# Substitutions in a minibinder against ribonuclease VapC

The target was the bacterial ribonuclease VapC.

Target sequence: MIAVDTNLLVYAHRRESRYHGAAASIMRGLAEGNDVWAIPWPCCYEFLSVVTNRRIWKENATSQEQSWRQLTAWTSSPSVRLIGETEDFTQILERFVLRPRVIGGVVHDARIAAICVAHGVDALLTRDRDFSLFPELRTSNPIPDTHHQQPRP

Starting binder: SLEKLKAKMKKAVAKHYKMVEKALNDPNITEKEFDKILKKFEKKAIKELKKIVKGAPDADVILPMHARYVKRRMEDAKKELKKLKAQQ

Co-folded model of the target and the binder:
């Protein structure tokens, strides 16, 4: 099961993004396909928070109504699962937050990683978020960068 | 709720897809006959999806998503037929 991180949602939503075409194509392929895929609930929340933020986008911020409509378009997919904290999430989270450098805002990344691991996610698709502190979660950057490609070993 | 609506819509698509499954199991089916069955599947599936989603909140975003899902099912069925014919 493939999961999708917030940054792909934002790129797929914002037509002016340089990554919009690639991100929209990825989301369309997942949402219209028959293979089960996932969006972590924290990523749904973060999407709504980011795209409505007038401090980031000013006049180009998405309205509350349009942000919900966009999320509904994805969550209405026949193949998507919205994944959240499970009964065993606390045990996984404890292991992750007790690691060195898992402090402050990085705890949010630990939360996403713990949810993905608890649900048996095969890979989280992300462009901009570093999950190297949580190697139990495989990540993949599905968007090519024609100017600043950084091959991952 | 959206989850209840999704369950109804998935069931409707699966119900109408049975004619496509039957056609894929027919070793003598031609591409022309199969294309007719796919068009019938699409027509019946979209008609029922429109009925299910009628009056629902956000119908104008939900229905296009499921219509594209139906199109993707047809594309995958065409690929499956080519694969099966190549194995004969």
């Amino acid at each position: 099961m493939i999961a999708v991180d917030t940054n792909l949602l934002v790129y797929a939503h914002r037509r002016e993004s340089r990554y919009h075409g690639a991100a929209a194509s990825i989301m369309r392929g997942l949402a219209e396909g028959n293979d089960v895929w996932a969006i972590p609930w924290p990523c749904c929340y973060e999407f709504l928070s980011v795209v409505t933020n007038r401090r980031i986008w000013k006049e180009n911020a998405t309205s509350q109504e349009q942000s919900w409509r966009q999320l509904t378009a994805w969550t209405s997919s026949p193949s998507v699962r919205l994944i959240g904290e499970t009964e065993d999430f606390t045990q996984i989270l404890e292991r992750f937050v007790l690691r060195p450098r898992v402090i402050g805002g990085v705890v949010h990344d630990a939360r996403i990683a713990a949810i993905c691991v608890a649900h048996g996610v095969d890979a989280l698709l992300t462009r901009d978020r570093d999950f190297s502190l949580f190697p139990e979660l495989r990540t993949s950057n599905p968007i090519p960068d024609t100017h600043h490609q950084q091959p991952r070993p | 709720s959206l989850e209840k609506l999704k369950a109804k819509m998935k069931k409707a698509v699966a119900k109408h897809y049975k004619m496509v499954e039957k056609a894929l199991n027919d070793p003598n089916i031609t591409e022309k006959e199969f294309d007719k069955i796919l068009k019938k599947f699409e027509k019946k599936a979209i008609k029922e999806l429109k009925k299910i989603v009628k009056g629902a909140p956000d119908a104008d975003v939900i229905l296009p998503m499921h219509a594209r899902y139906v199109k993707r099912r047809m594309e995958d069925a065409k690929k499956e037929l080519k694969k099966l014919k190549a194995q004969q």

All structures here were predicted, and every effect on binding was judged from how a model scored the interface, not from measurement.

## Mutant 1: M65→W

Binder M65, in helix 3, lay against target A31 and S77. With tryptophan there, the mutant was far inferior to the starting design by the score. It could not be placed reliably on the target, perhaps because a rigid double ring did not fit where flexible methionine had.

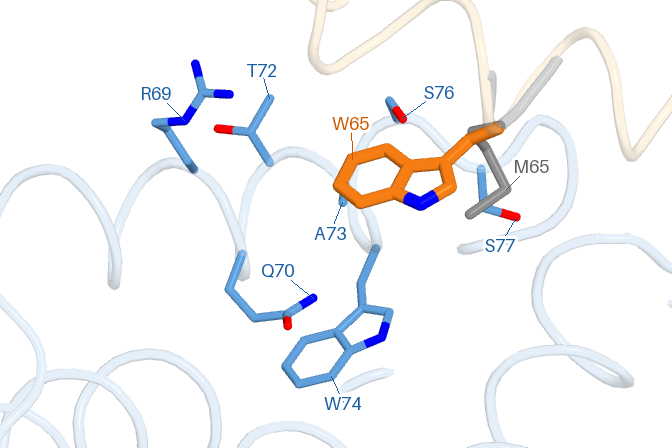
M65→W overlaid on the earlier pose near target A73, S76 and S77, with the old side chain gray, the new one orange and target residues blue. In every panel, a dashed line is a polar contact in that particular model; the description keeps to bonds found in a majority of the models.

## Mutant 2: I62→Y and M65→K

Both substitutions fell in binder helix 3, where I62 met target T72 and S76, and M65 met A31 and S77. The score rated this pair far inferior to the starting design. No dependable binding mode emerged. Added bulk or a charge in a nonpolar contact could each have been responsible.

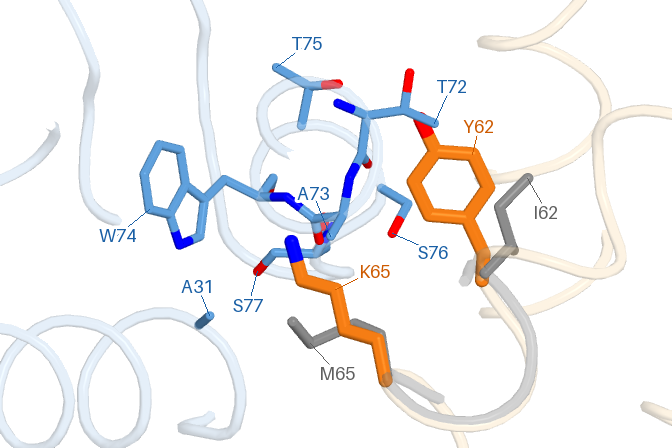
I62→Y and M65→K overlaid on the earlier pose near target A31, T72, S76 and S77.

## Mutant 3: E48→D and Y69→W

Binder E48, in helix 2, had no lasting target contact. Binder Y69, in helix 3, hydrogen-bonded to target N34 and leaned on P78.

The mutant was superior by the score and became the best design so far, carrying both substitutions forward. W69 kept both interactions, while D48 stayed clear of the target. A broader ring may have covered the proline better, but neither change was tested alone.

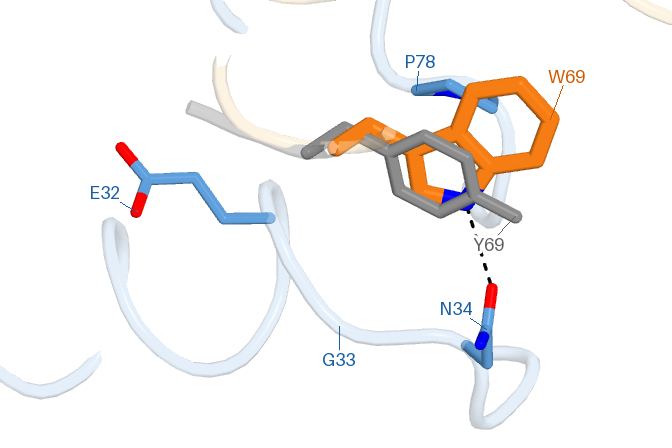
Y69→W beside target N34 and P78.

## Mutant 4: V61→D

Binder V61, in helix 3, only grazed target R69, T72 and A73. Aspartate in its place proved far inferior to the best design so far by the score.

D61 found no stable partner. Binder D60 lost its salt bridge to target R69, and binder L2 and I62 lost their contacts with S76 and T72, respectively. A carboxylate is costly to shield from water, and this one probably unsettled the surrounding interface.

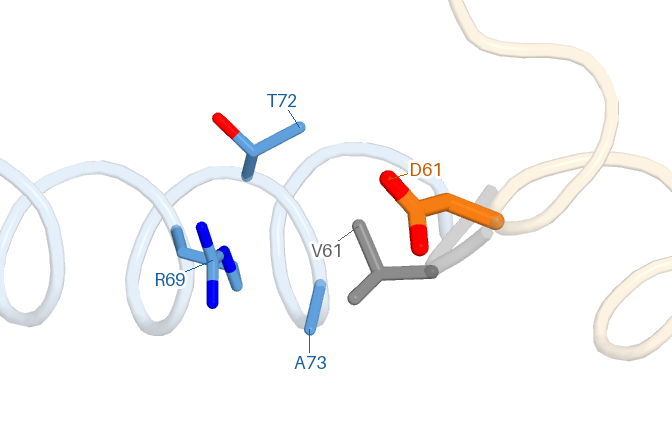
V61→D near target R69, T72 and A73.

## Mutant 5: P64→G and R68→K

In binder helix 3, P64 made no consistent target contact, while R68 lay against target E32 and formed a salt bridge with it. By the score, the pair was superior, and both substitutions entered the best design so far.

K68 still touched E32 but without the salt bridge, and G64 had no partner. Binder V61 settled onto target T72, binder D58 and I62 left it, and binder H66 left S76. These contacts did not explain the gain. Removing proline, which constrains a helical backbone, may have let the helix seat differently.

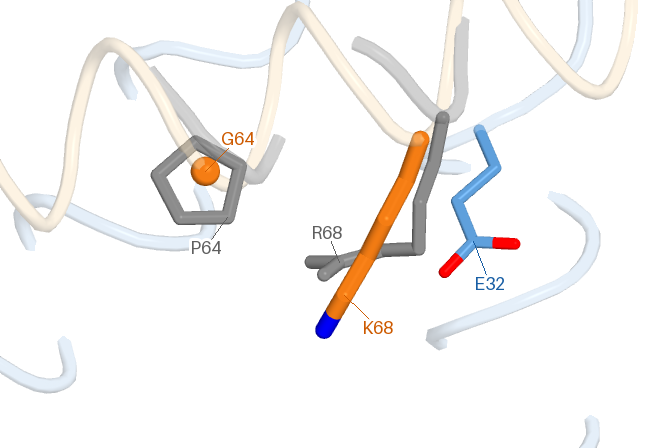
P64→G and R68→K, with target E32.

## Mutant 6: K10→R and R73→L

Binder K10, in helix 1, touched target P78 and hydrogen-bonded to its backbone. Binder R73, in helix 3, brushed target N34. The result was far inferior by the score, so the best design so far stood. The model could not settle on a pose, leaving it unclear which substitution did the damage.

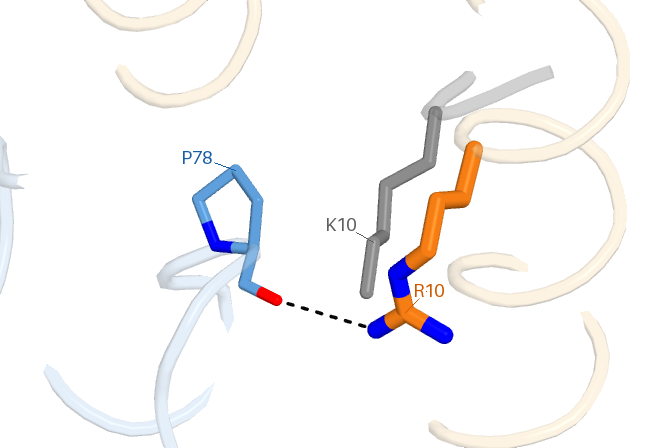
K10→R beside target P78.

## Mutant 7: W69→R

Binder W69 hydrogen-bonded to target N34 and rested on P78. Arginine made the design far inferior by the score, and its position on the target became uncertain. Tyrosine and tryptophan had both offered a hydrogen-bonding group on an aromatic ring. Arginine can also donate hydrogen bonds, so the missing ring against proline was a likely cause.

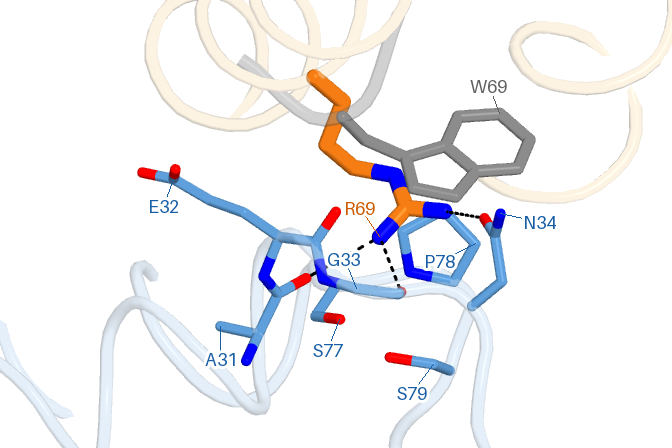
W69→R near target E32, N34 and P78.

## Mutant 8: D58→Y

Binder D58, in the loop before helix 3, formed a salt bridge with target R69. The tyrosine mutant came out superior by the score and took over as the best design so far.

Y58 lay against target W68 and R69. Nonpolar contact there was apparently worth more than the ion pair, perhaps because binder D60 already supplied a countercharge for the arginine.

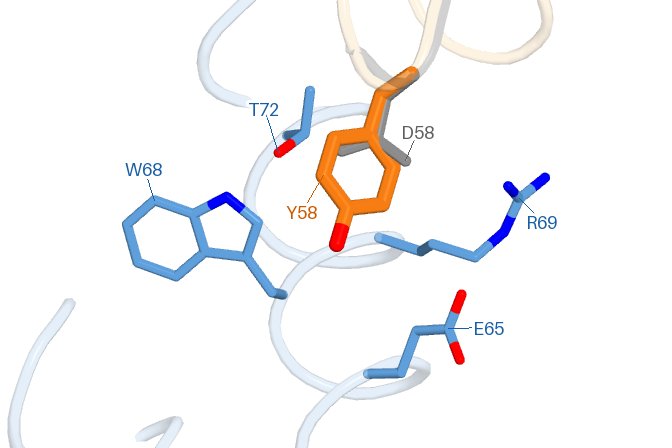
D58→Y near target E65, W68, R69 and T72.

## Mutant 9: D60→W and W69→Y

Binder D60, early in helix 3, held a salt bridge to target R69, and binder W69 engaged N34 and P78. Against the best design so far, this combination was far inferior by the score.

Y69 preserved both contacts, but W60 made no lasting one. In binder helix 1, K6 gained contact with target T75 and L2 lost S76. The missing salt bridge was the likelier cause, although the return to tyrosine may have contributed.

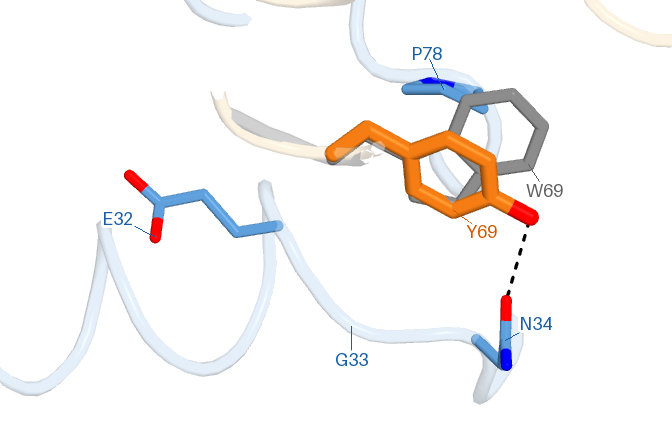
W69→Y beside target N34 and P78.

## Mutant 10: D76→N

Binder D76, late in helix 3, just reached target N34. Asparagine left the score essentially unchanged and was not kept. It touched N34 just as lightly, suggesting that charge mattered little at this edge.

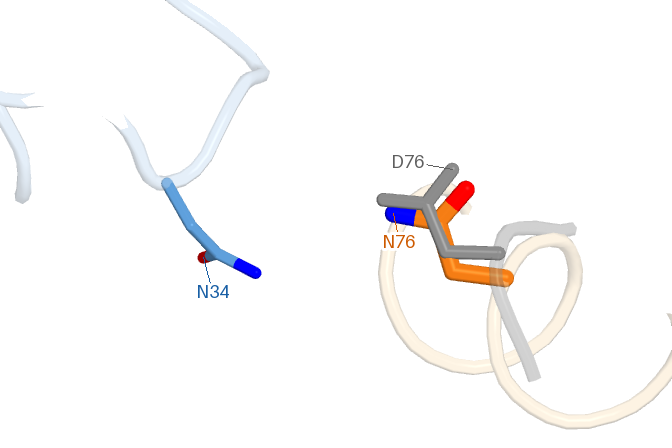
D76→N near target N34.

## Mutant 11: L2→W and R73→E

Binder L2, in helix 1, sat against target T75 and S76, while binder R73 skimmed N34. By the score, the mutant was far inferior to the best design so far.

E73 gained a hydrogen bond to N34, and binder K6 gained one to the backbone of target V80, but W2 hardly met T75 and S76. Either the looser fit at position 2 or the charge reversal at 73 may have outweighed the new bonds.

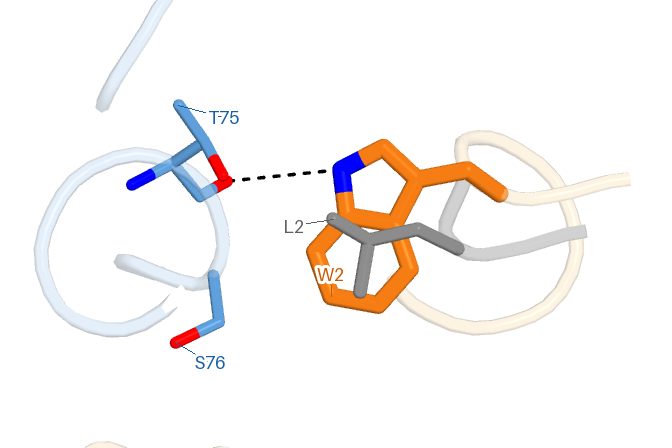
L2→W beside target T75 and S76.

## Mutant 12: Y58→F

Binder Y58 rested on target W68 and R69. Phenylalanine was neither superior nor inferior by the score, so tyrosine stayed. F58 kept both contacts and also reached target E65, implying that the hydroxyl was dispensable.

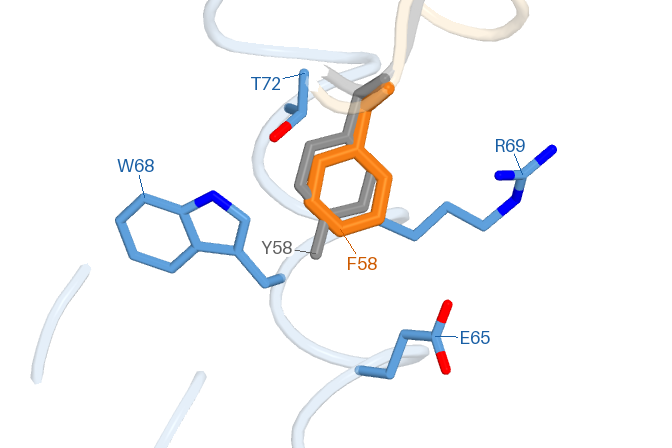
Y58→F near target E65, W68 and R69.

## Mutant 13: I62→N

Binder I62 now lay against target S76. The score placed the asparagine mutant as inferior to the best design so far.

N62 only brushed target T72 and S76. Binder M65 picked up contact with S76, while binder L2 lost it. A polar amide probably covered this helical surface less well than a branched hydrocarbon.

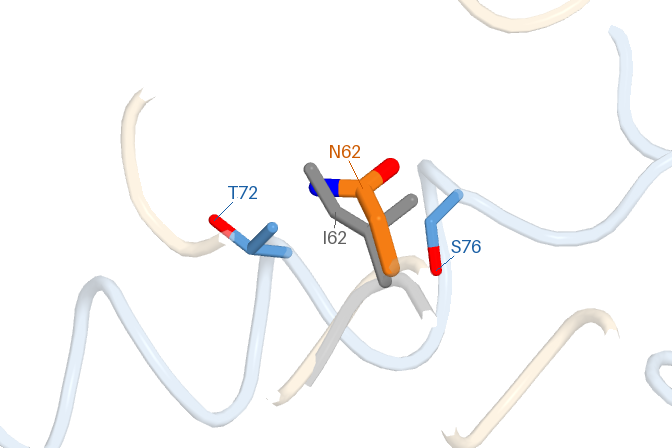
I62→N beside target T72 and S76.

## Mutant 14: D60→N and V61→Y

Binder D60 paired with target R69, and neighbouring V61 sat on target T72 and A73. Changing both gave a design far inferior by the score, with no trustworthy pose. Neutralizing the salt bridge and crowding the valine's site were both plausible causes.

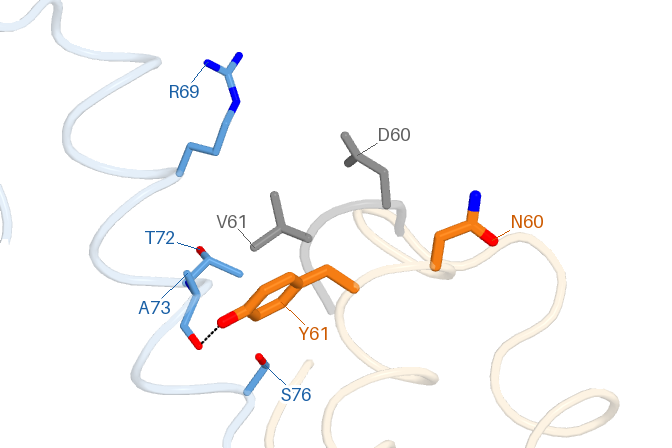
D60→N and V61→Y near target R69, T72 and A73.

## Mutant 15: K68→R

Binder K68 touched target E32. Restoring arginine gave a score comparable to the best design so far, and lysine was retained.

The salt bridge to E32 returned, as did contact between binder I62 and target T72, without a predicted benefit. This suggested that mutant 5 owed more to P64→G than to R68→K, although position 58 had since changed.

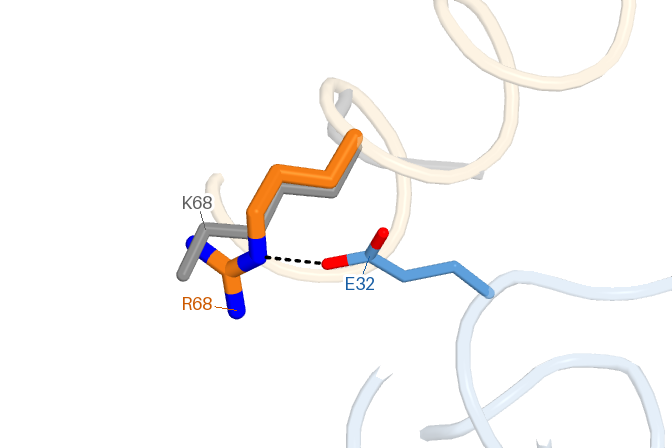
K68→R beside target E32.

## Mutant 16: Y58→V

Valine replaced binder Y58, whose ring met target W68 and R69. The score hardly moved, and tyrosine again stayed.

V58 touched only R69, so neither a ring nor contact with W68 seemed necessary. With tyrosine, phenylalanine and valine performing alike, the earlier gain probably came from replacing aspartate with an uncharged, largely nonpolar side chain.

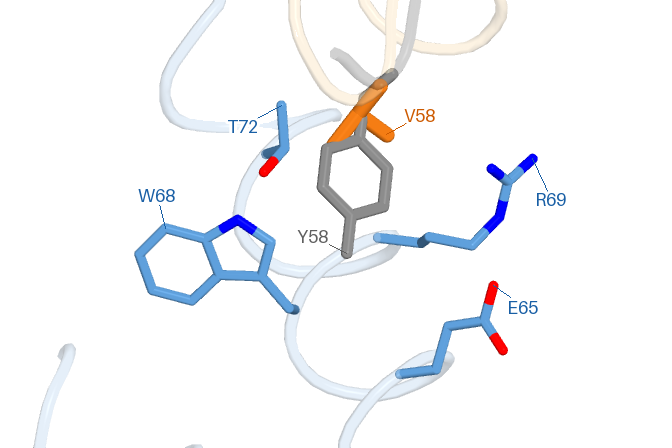
Y58→V near target W68 and R69.

## Mutant 17: V61→I

Binder V61 contacted target T72 and A73. Isoleucine was level with the best design so far by the score and was not adopted.

I61 kept those contacts and added target R69, while binder Y58 reached T72. The site appeared to have room for one more carbon on a branched nonpolar side chain, without rewarding it.

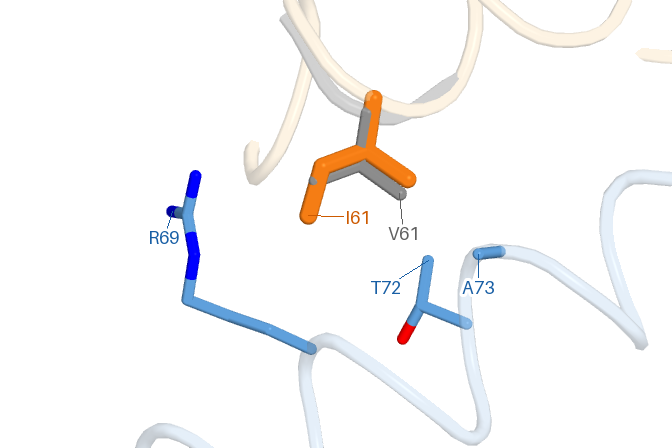
V61→I near target R69, T72 and A73.

## Mutant 18: I62→D and R73→S

Binder I62 rested against target S76, and binder R73 lightly touched N34. This mutant was far inferior by the score, and the model could not place it with confidence. A charge at 62 may have been unwelcome, as the polar asparagine had been, but the loss of R73 could also have mattered.

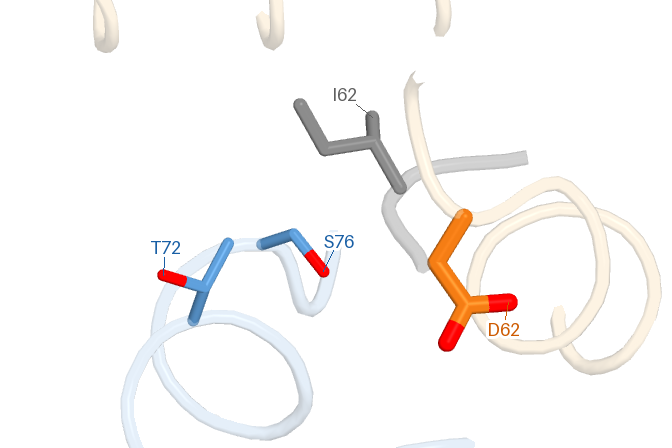
I62→D overlaid on the earlier pose beside target T72 and S76.

## The final design

The best design overall was mutant 8, carrying E48→D, D58→Y, P64→G, R68→K and Y69→W. It was far superior to the starting design by the score, and its interface was predicted with confidence.

Final sequence: SLEKLKAKMKKAVAKHYKMVEKALNDPNITEKEFDKILKKFEKKAIKDLKKIVKGAPYADVILGMHAKWVKRRMEDAKKELKKLKAQQ

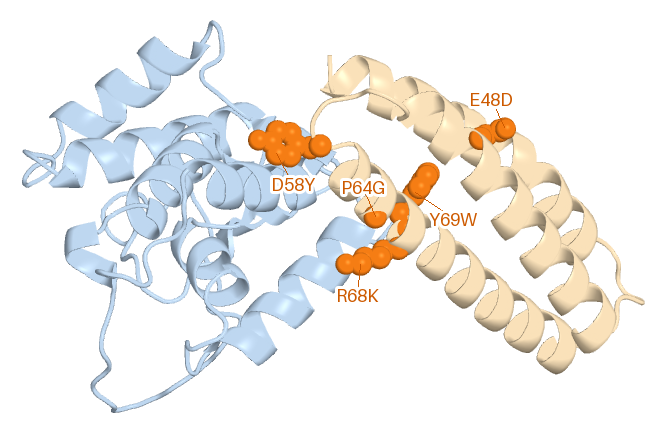
The final complex, with the target pale blue, the binder pale orange and side chains that differ from the start as orange spheres.

## What this target wants from a binder

The predictions favored a nonpolar stripe along binder helix 3: valine or isoleucine at 61 against target T72 and A73, isoleucine at 62 against S76, and methionine at 65 against A31 and S77. Aspartate at 61, asparagine at 62 and tryptophan at 65 each lowered predicted binding on their own.

At one end of this stripe, the model preferred tyrosine, phenylalanine or valine to aspartate at binder position 58, beside target R69. Binder D60 supplied the salt bridge to that arginine and looked worth keeping, though it was only replaced in pairs. At the other end, binder position 69 favored a hydrogen-bonding aromatic over arginine for target N34 and P78, with binder H66 also against P78. Lysine or arginine served equally at binder position 68, which met target E32 alongside binder R72. Glycine at 64 may be preferable to proline.

Binder helix 1 completed the predicted interface, with L2 on target T75 and S76, and K6 and K10 hydrogen-bonding to the backbone at T75, S77 and P78. Every mutant that changed binder L2, K10 or R73 was far inferior by the score, but each carried two substitutions, so leaving these residues alone is a precaution rather than an established requirement.